Student: How does this minibinder sit on its target, the cell division protein ZapA?

Target: MAEELIPVNIVIGDRTYRIKIRPADEEAVRNTVKIINDKIVEFKTQFSAKDMQDYVAMVLVWYATEQTQQTQSSIESNELKDRLHQIEAILDKMNA

Starting design: SPPFVIIIEFDANEARRQRRDGETDEERIRSDRRIAQLLGLVLALVVGGDRPAIIIIRVVNSQ

Computed backbone of the complex, before any changes:
Amino acid sequence: MAEELIPVNIVIGDRTYRIKIRPADEEAVRNTVKIINDKIVEFKTQFSAKDMQDYVAMVLVWYATEQTQQTQSSIESNELKDRLHQIEAILDKMNA
Amino acid sequence: SPPFVIIIEFDANEARRQRRDGETDEERIRSDRRIAQLLGLVLALVVGGDRPAIIIIRVVNSQ
């Protein structure tokens, strides 16, 4: 079955979530969660008195910007604008 | 390639136990839902890349 999902427990800052993902994505997800937590710690040293929601939003922006900077040597800036717009549209849809 | 799929679950009873002073139960649950939404987007961006993404967020109750 190509759609089997496995449960994985993860911690984001001080909050525990159970996620279900494809087995093939497990390693990448676990590695990303580690980087997310490392960035949250870093942002807490720079921006005190923020909520965990704000720190995770900062991580999202950081990834969007970092990925664009790494790809600017190989892709056009128009793709950056498209990805940021795509992220904003997804967030708007989730809050509706 | 197949879409990036993630289901993110959080326990409403655990969220209420972790609630901070001055925060209502509703505020904590909304905060956890927003964090799960943002987490799903981060993982879709980083792990999913150009793959279509399916992000499902569920609130569960511990037994």

Tutor: All structures and binding outcomes here are computed, not measured. The binder's first strand pairs with a target strand through backbone hydrogen bonds to R18 and K20. Its second helix lays hydrophobic side chains against target I12, L60, Y63 and A64. Each step mutates the parent sequence, the best binder so far.

Student: Step 1 is S31Y and L39S. S31 grazes target Q53, and L39 rests on target I12. Does this compromise predicted binding?

Tutor: Yes, severely. No reliable pose emerges. Serine probably leaves a hydrophobic patch uncovered, though the bulky tyrosine may contribute.

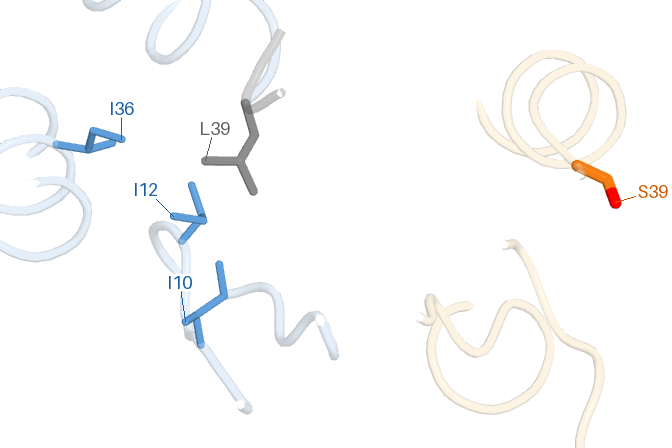
L39S overlaid on the parent pose near target I10, I12 and I36, with the old side chain gray, the new orange and target residues blue. Dashes in these pictures mark polar contacts in a single prediction; the text goes by what most predictions agree on, which may be fewer bonds.

Student: Step 2 is F4R and L45A. F4 touches target D25 and V29, and L45 target Y63 and A64. True or false: predicted binding weakens.

Tutor: True, greatly. Arginine only brushes target R22, and alanine holds no steady contact, suggesting that lost hydrophobic packing is the cost.

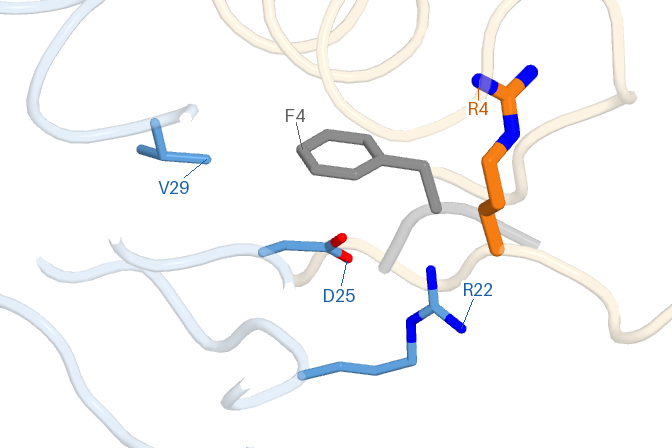
F4R beside target R22, D25 and V29.

Student: Step 3 is R28L, D50N and R58M. The arginines sit near target R15 and K20, and D50 forms a salt bridge with target R83. Help or hurt?

Tutor: It hurts predicted binding. L28 grazes target R15, while N50 and M58 make no lasting contact. Losing the bridge may outweigh any relief from charge repulsion.

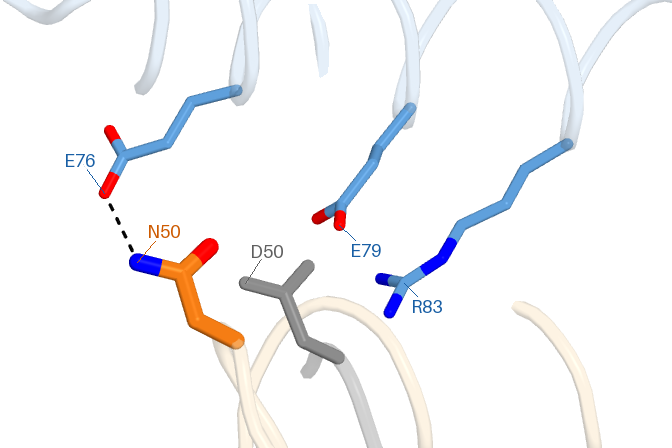
D50N near target E76, E79 and R83.

Student: Step 4 is P3D, E9I and R28D. P3 hydrogen-bonds to target R22, E9 contacts target R18 and K20, and R28 neighbors target R15. Is predicted binding compromised?

Tutor: Yes, badly. The backbone bonds survive, but I9 cannot form the salt bridge to target K20, and D28 finds no partner. Binder I8 and F10 also leave target Y17, so the strand probably sits less snugly.

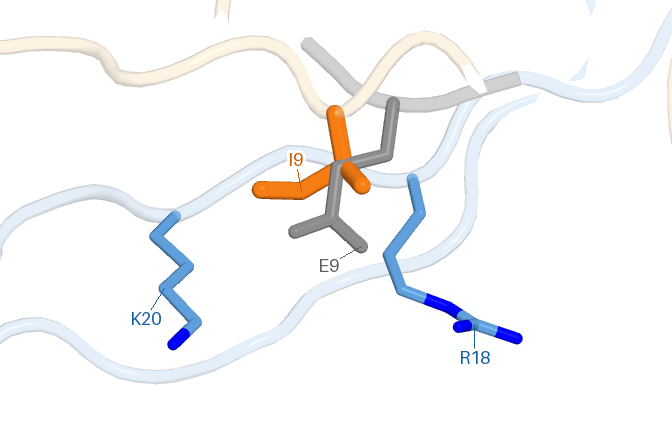
E9I beside target R18 and K20.

Student: Step 5 is D32E, I35V and L39P. D32 pairs with target R15, I35 touches target M52 and Q53, and L39 target I12. True or false: modelled binding falls.

Tutor: True, steeply, and no convincing complex forms. Proline likely disrupts the helix, although the three effects cannot be separated.

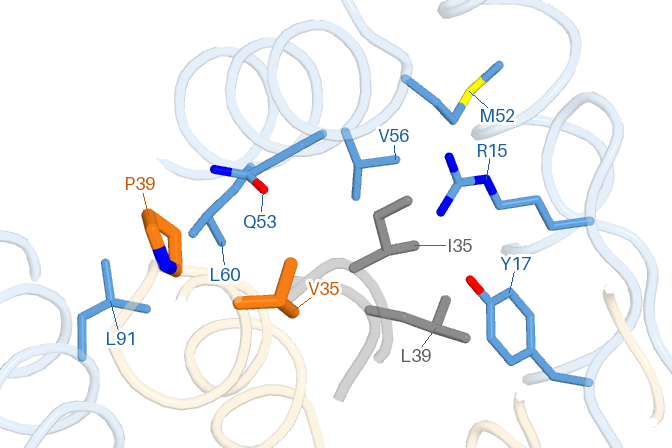
I35V and L39P overlaid on the parent pose near target Y17, M52, Q53 and L60.

Student: Step 6 is Q18Y and R34E. Q18 skims target D14 and R15, and R34 leans on target Q53. Does the pair help or hurt?

Tutor: It helps predicted binding, and becomes the parent sequence. Y18 packs against target R15, E34 just reaches target K93, and binder R20 gains a salt bridge to target D54. Aromatic packing, better charge matching or both could be responsible.

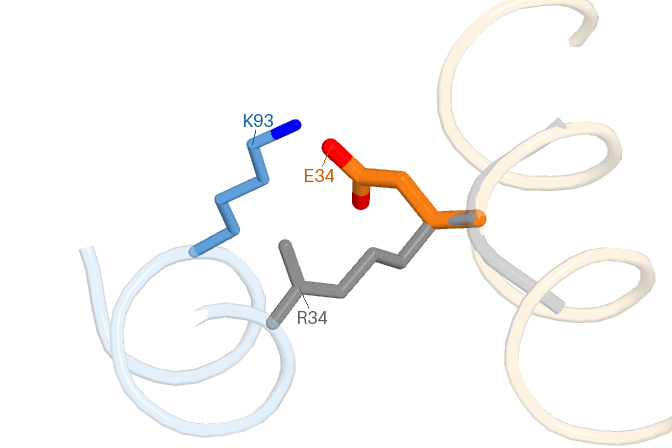
R34E near target K93, with the earlier binder overlaid on the new pose.

Student: Step 7 is I7K, A15D and R20N. I7 lies against target L5 and K20, A15 grazes target R15, and R20 bridges target D51 and D54. Does this compromise predicted binding?

Tutor: Yes, heavily. D15 gains a salt bridge to target R15, but N20 loses both bridges, and K7 stops packing against the like-charged target K20. Those losses plausibly dominate.

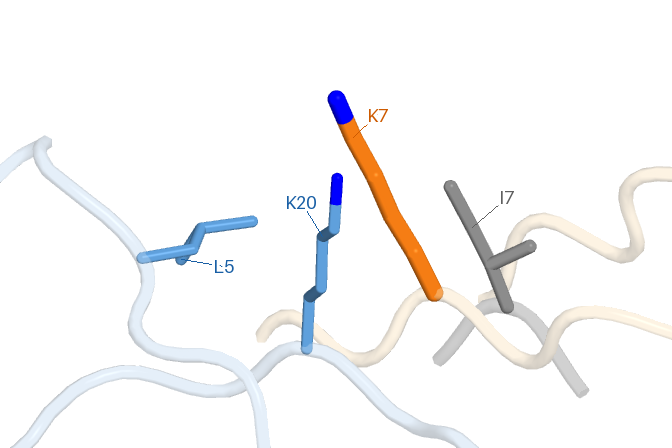
I7K beside target L5 and K20.

Student: Step 8 is F4W and L45I. F4 covers target D25 and V29, and L45 now meets target A64 and Q67. True or false: expected binding drops.

Tutor: True, sharply. I45 keeps those contacts, but W4 moves onto target R22, and binder P3 and I6 lose their hold. Tryptophan may be too large for the phenylalanine site.

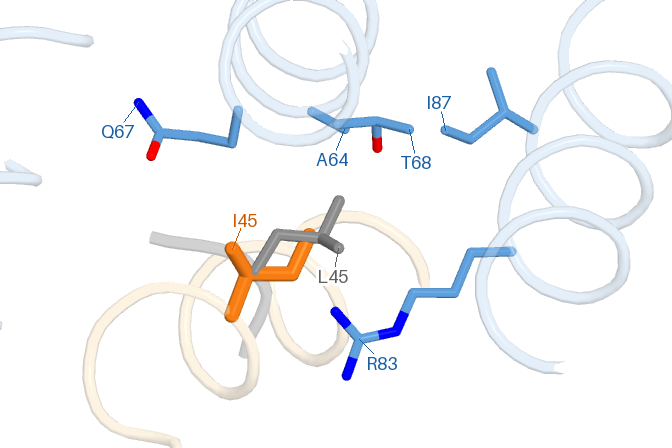
L45I among target A64, Q67, T68, R83 and I87.

Student: Step 9 is F10Y and V42A. F10 touches target Y17, and V42 nestles against target L60, Y63 and A64. Help or hurt?

Tutor: It hurts in the prediction. Y10 has no steady contact, and A42 scarcely reaches target L60 and A64, probably underfilling that site.

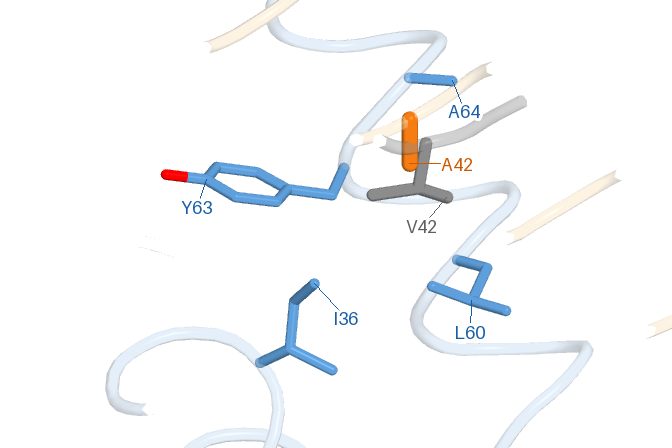
V42A among target I36, L60, Y63 and A64.

Student: Step 10 is V5Y, I8T and L39I. V5 contacts target L5, I8 target Y17 and I19, and L39 target I12, Y17 and L60. Does modelled binding suffer?

Tutor: Yes, greatly. I39 keeps its partners, but Y5 makes only glancing contacts, T8 loses target Y17, and binder F4 leaves its site. The strand changes look the likelier cause.

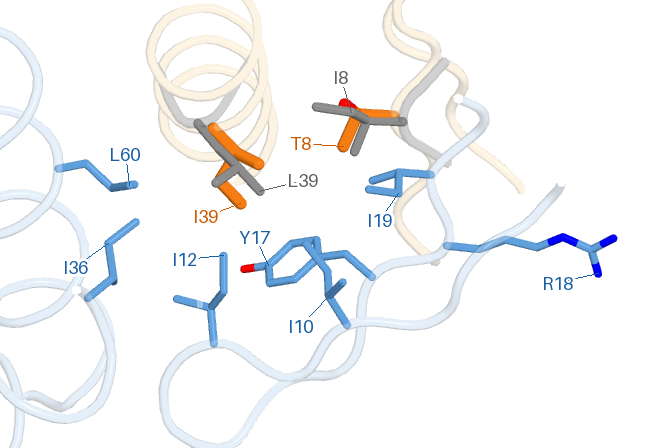
L39I and I8T near target I12, Y17, I19 and L60.

Student: Step 11 is I6A, S31A and V60R. I6 packs against target I19 and I21, while the others have no steady contact. True or false: predicted binding falls below the parent's.

Tutor: False; it improves, making this the parent sequence. A6 only brushes the target strand, A31 stays clear, and R60 grazes target R18. Binder E14 gains contacts with target R15 and T16, while E9 loses its salt bridge. The binder may settle differently, but the mutated residues' contacts don't explain the gain.

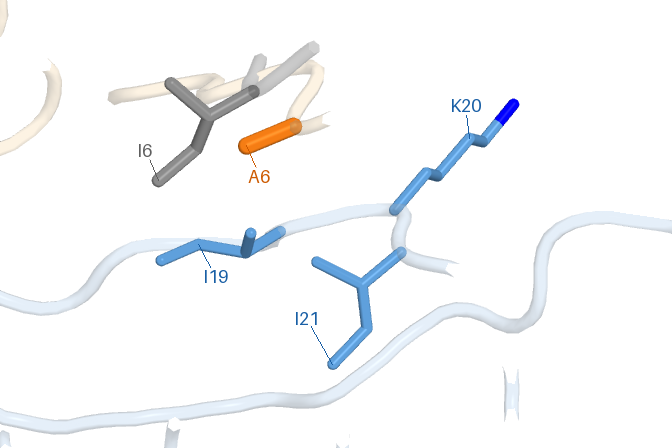
I6A beside target I19, K20 and I21.

Student: Step 12 is I7Y, I35G and L41E. I7 touches target L5 and K20, I35 target Q53, and L41, faintly, target A64. Do they help or hurt?

Tutor: They hurt computed binding. Y7 keeps its backbone bond to target K20 but loses the packing there, G35 skims target L60, and E41 has no partner. Glycine may also loosen the helix.

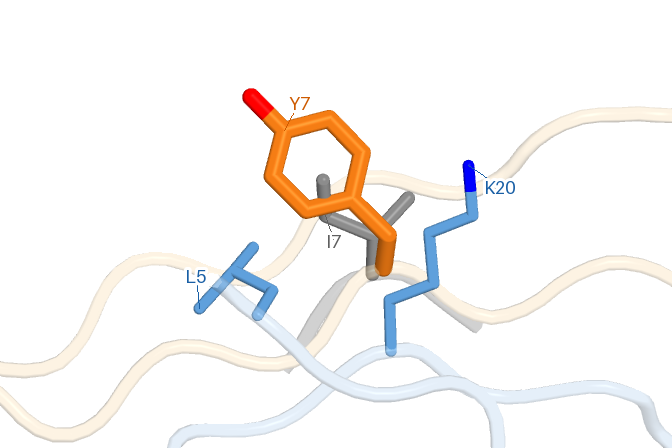
I7Y beside target L5 and K20.

Student: Step 13 is P3W, I35T and L38E. P3 bonds to target R22, I35 meets target Q53, and L38 target L60, I87 and I90. Is predicted binding compromised?

Tutor: Yes, drastically, with no dependable pose. Putting a charge against that hydrophobic cluster is a likely contributor.

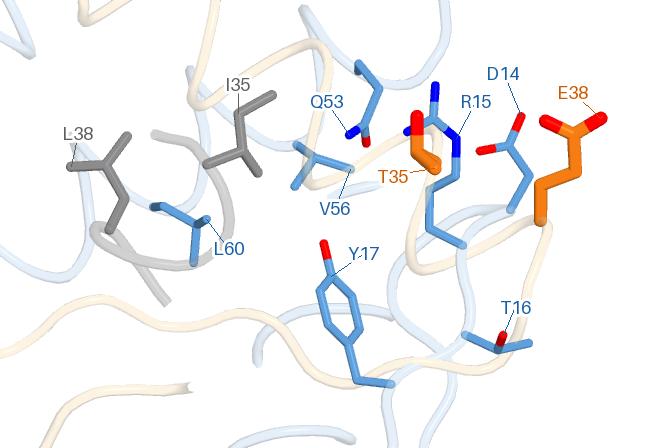
L38E and I35T overlaid on the parent pose near target Y17, Q53, V56 and L60.

Student: Step 14 is R28Q, Q37M and V42L. R28 lies near target R15, Q37 has no steady contact, and V42 meets target L60, Y63 and A64. True or false: modelled binding weakens.

Tutor: True, by a lot. Q28 hydrogen-bonds to target R15, M37 stays free, and L42 reaches target I36 and V59, but the pose shifts and strand packing is lost. Leucine may wedge the binder out of place.

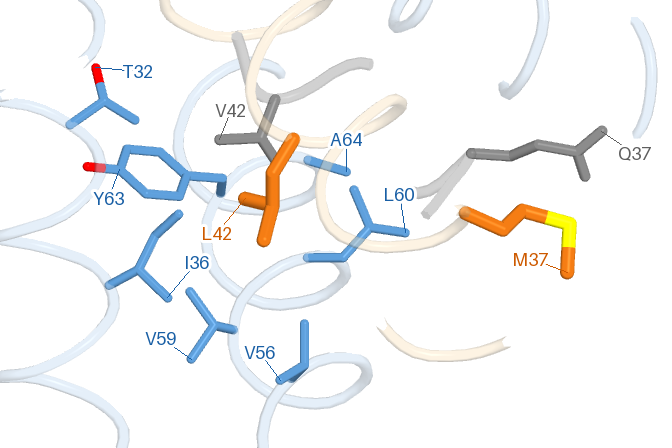
V42L and Q37M with target I36, V59, L60 and Y63.

Student: Step 15 is A6Q, D32E and L41E. A6 brushes target I19 through I21, D32 engages target R15 and Q53, and L41 grazes target A64. Help or hurt?

Tutor: It hurts predicted binding severely, leaving no credible pose. Glutamine may suit the nonpolar strand face poorly. D32E and L41E each appear in an earlier setback too, but never alone.

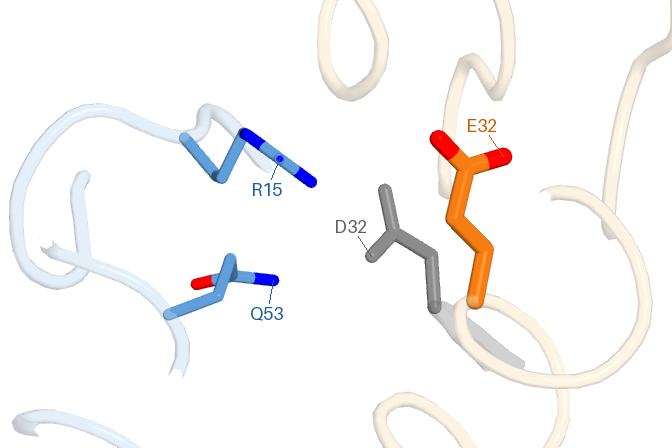
D32E overlaid on the parent pose near target R15 and Q53.

Student: Step 16 is I7P, R20E and A36V. I7 pairs with the backbone of target K20, R20 bridges target D51 and D54, and A36 skims target Y17. Does this compromise expected binding?

Tutor: Yes, profoundly. The binder cannot be placed reliably. Proline lacks the amide hydrogen used in strand pairing, and glutamate would face two aspartates, so either could be responsible.

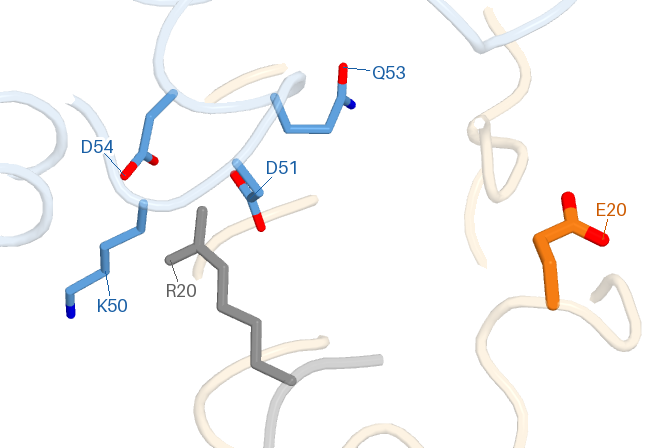
R20E overlaid on the parent pose near target K50, D51, Q53 and D54.

Student: Step 17 is P2K, E34R and L43R. P2 rests on target R22, E34 grazes target K93, and L43 touches target T32. True or false: predicted binding declines.

Tutor: True, dramatically, and the pose is uncertain. The starting design docks with R34, so suspicion falls more on burying R43 or placing K2 beside a target arginine.

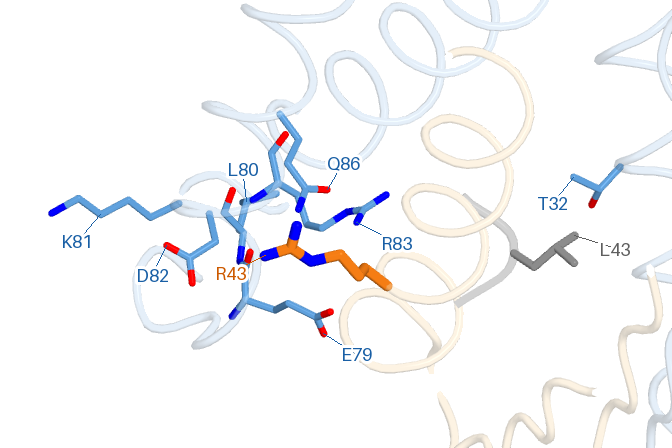
L43R overlaid on the parent pose near target T32, L80 and R83.

Student: Step 18 is E34Y and V42E. E34 lightly touches target K93, and V42 sits against target L60, Y63 and A64. Help or hurt?

Tutor: It hurts modelled binding greatly, and no trustworthy complex emerges. Burying glutamate in that nonpolar site is probably costly.

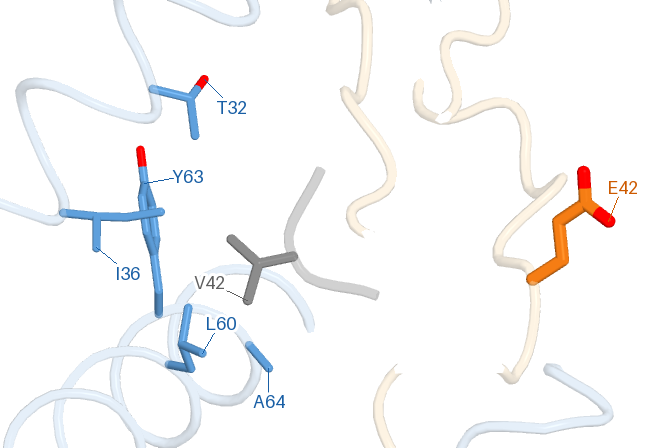
V42E overlaid on the parent pose near target I36, L60, Y63 and A64.

Student: Which design is best overall?

Tutor: The one from step 11, carrying I6A, Q18Y, S31A, R34E and V60R. It is predicted to bind far better than the start, with a confidently modelled interface.

Final design: SPPFVAIIEFDANEARRYRRDGETDEERIRADREIAQLLGLVLALVVGGDRPAIIIIRVRNSQ

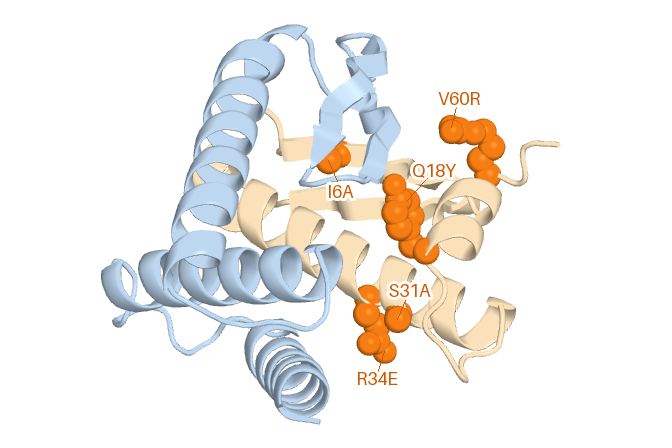
The final complex, with the target pale blue, the binder pale orange and side chains that differ from the start as orange spheres.

Student: What does this target want from a binder?

Tutor: The predictions favor a strand whose I7 and E9 pair with the backbone of target K20 and R18. Hydrophobic side chains support it: F4 against target V29, V5 and I7 against target L5, and I8 and F10 against target Y17. Position 6 can be small.

On the binder's second helix, they favor nonpolar L38, L39, V42, L43, L45, V46 and V47, covering the surface around target T32, L60 and Y63. Valine seems the best fit at 42, since variants with smaller, larger or charged replacements all fare worse. Around this core, they favor a positive R20 facing target D51 and D54, with acidic D32 and aromatic Y18 beside target R15.

Because the mutations come in groups, individual roles remain inferences. Still, the predictions argue against proline within the strand or helix, polar or charged residues at the hydrophobic contacts, and extra bulk where the fit is already snug.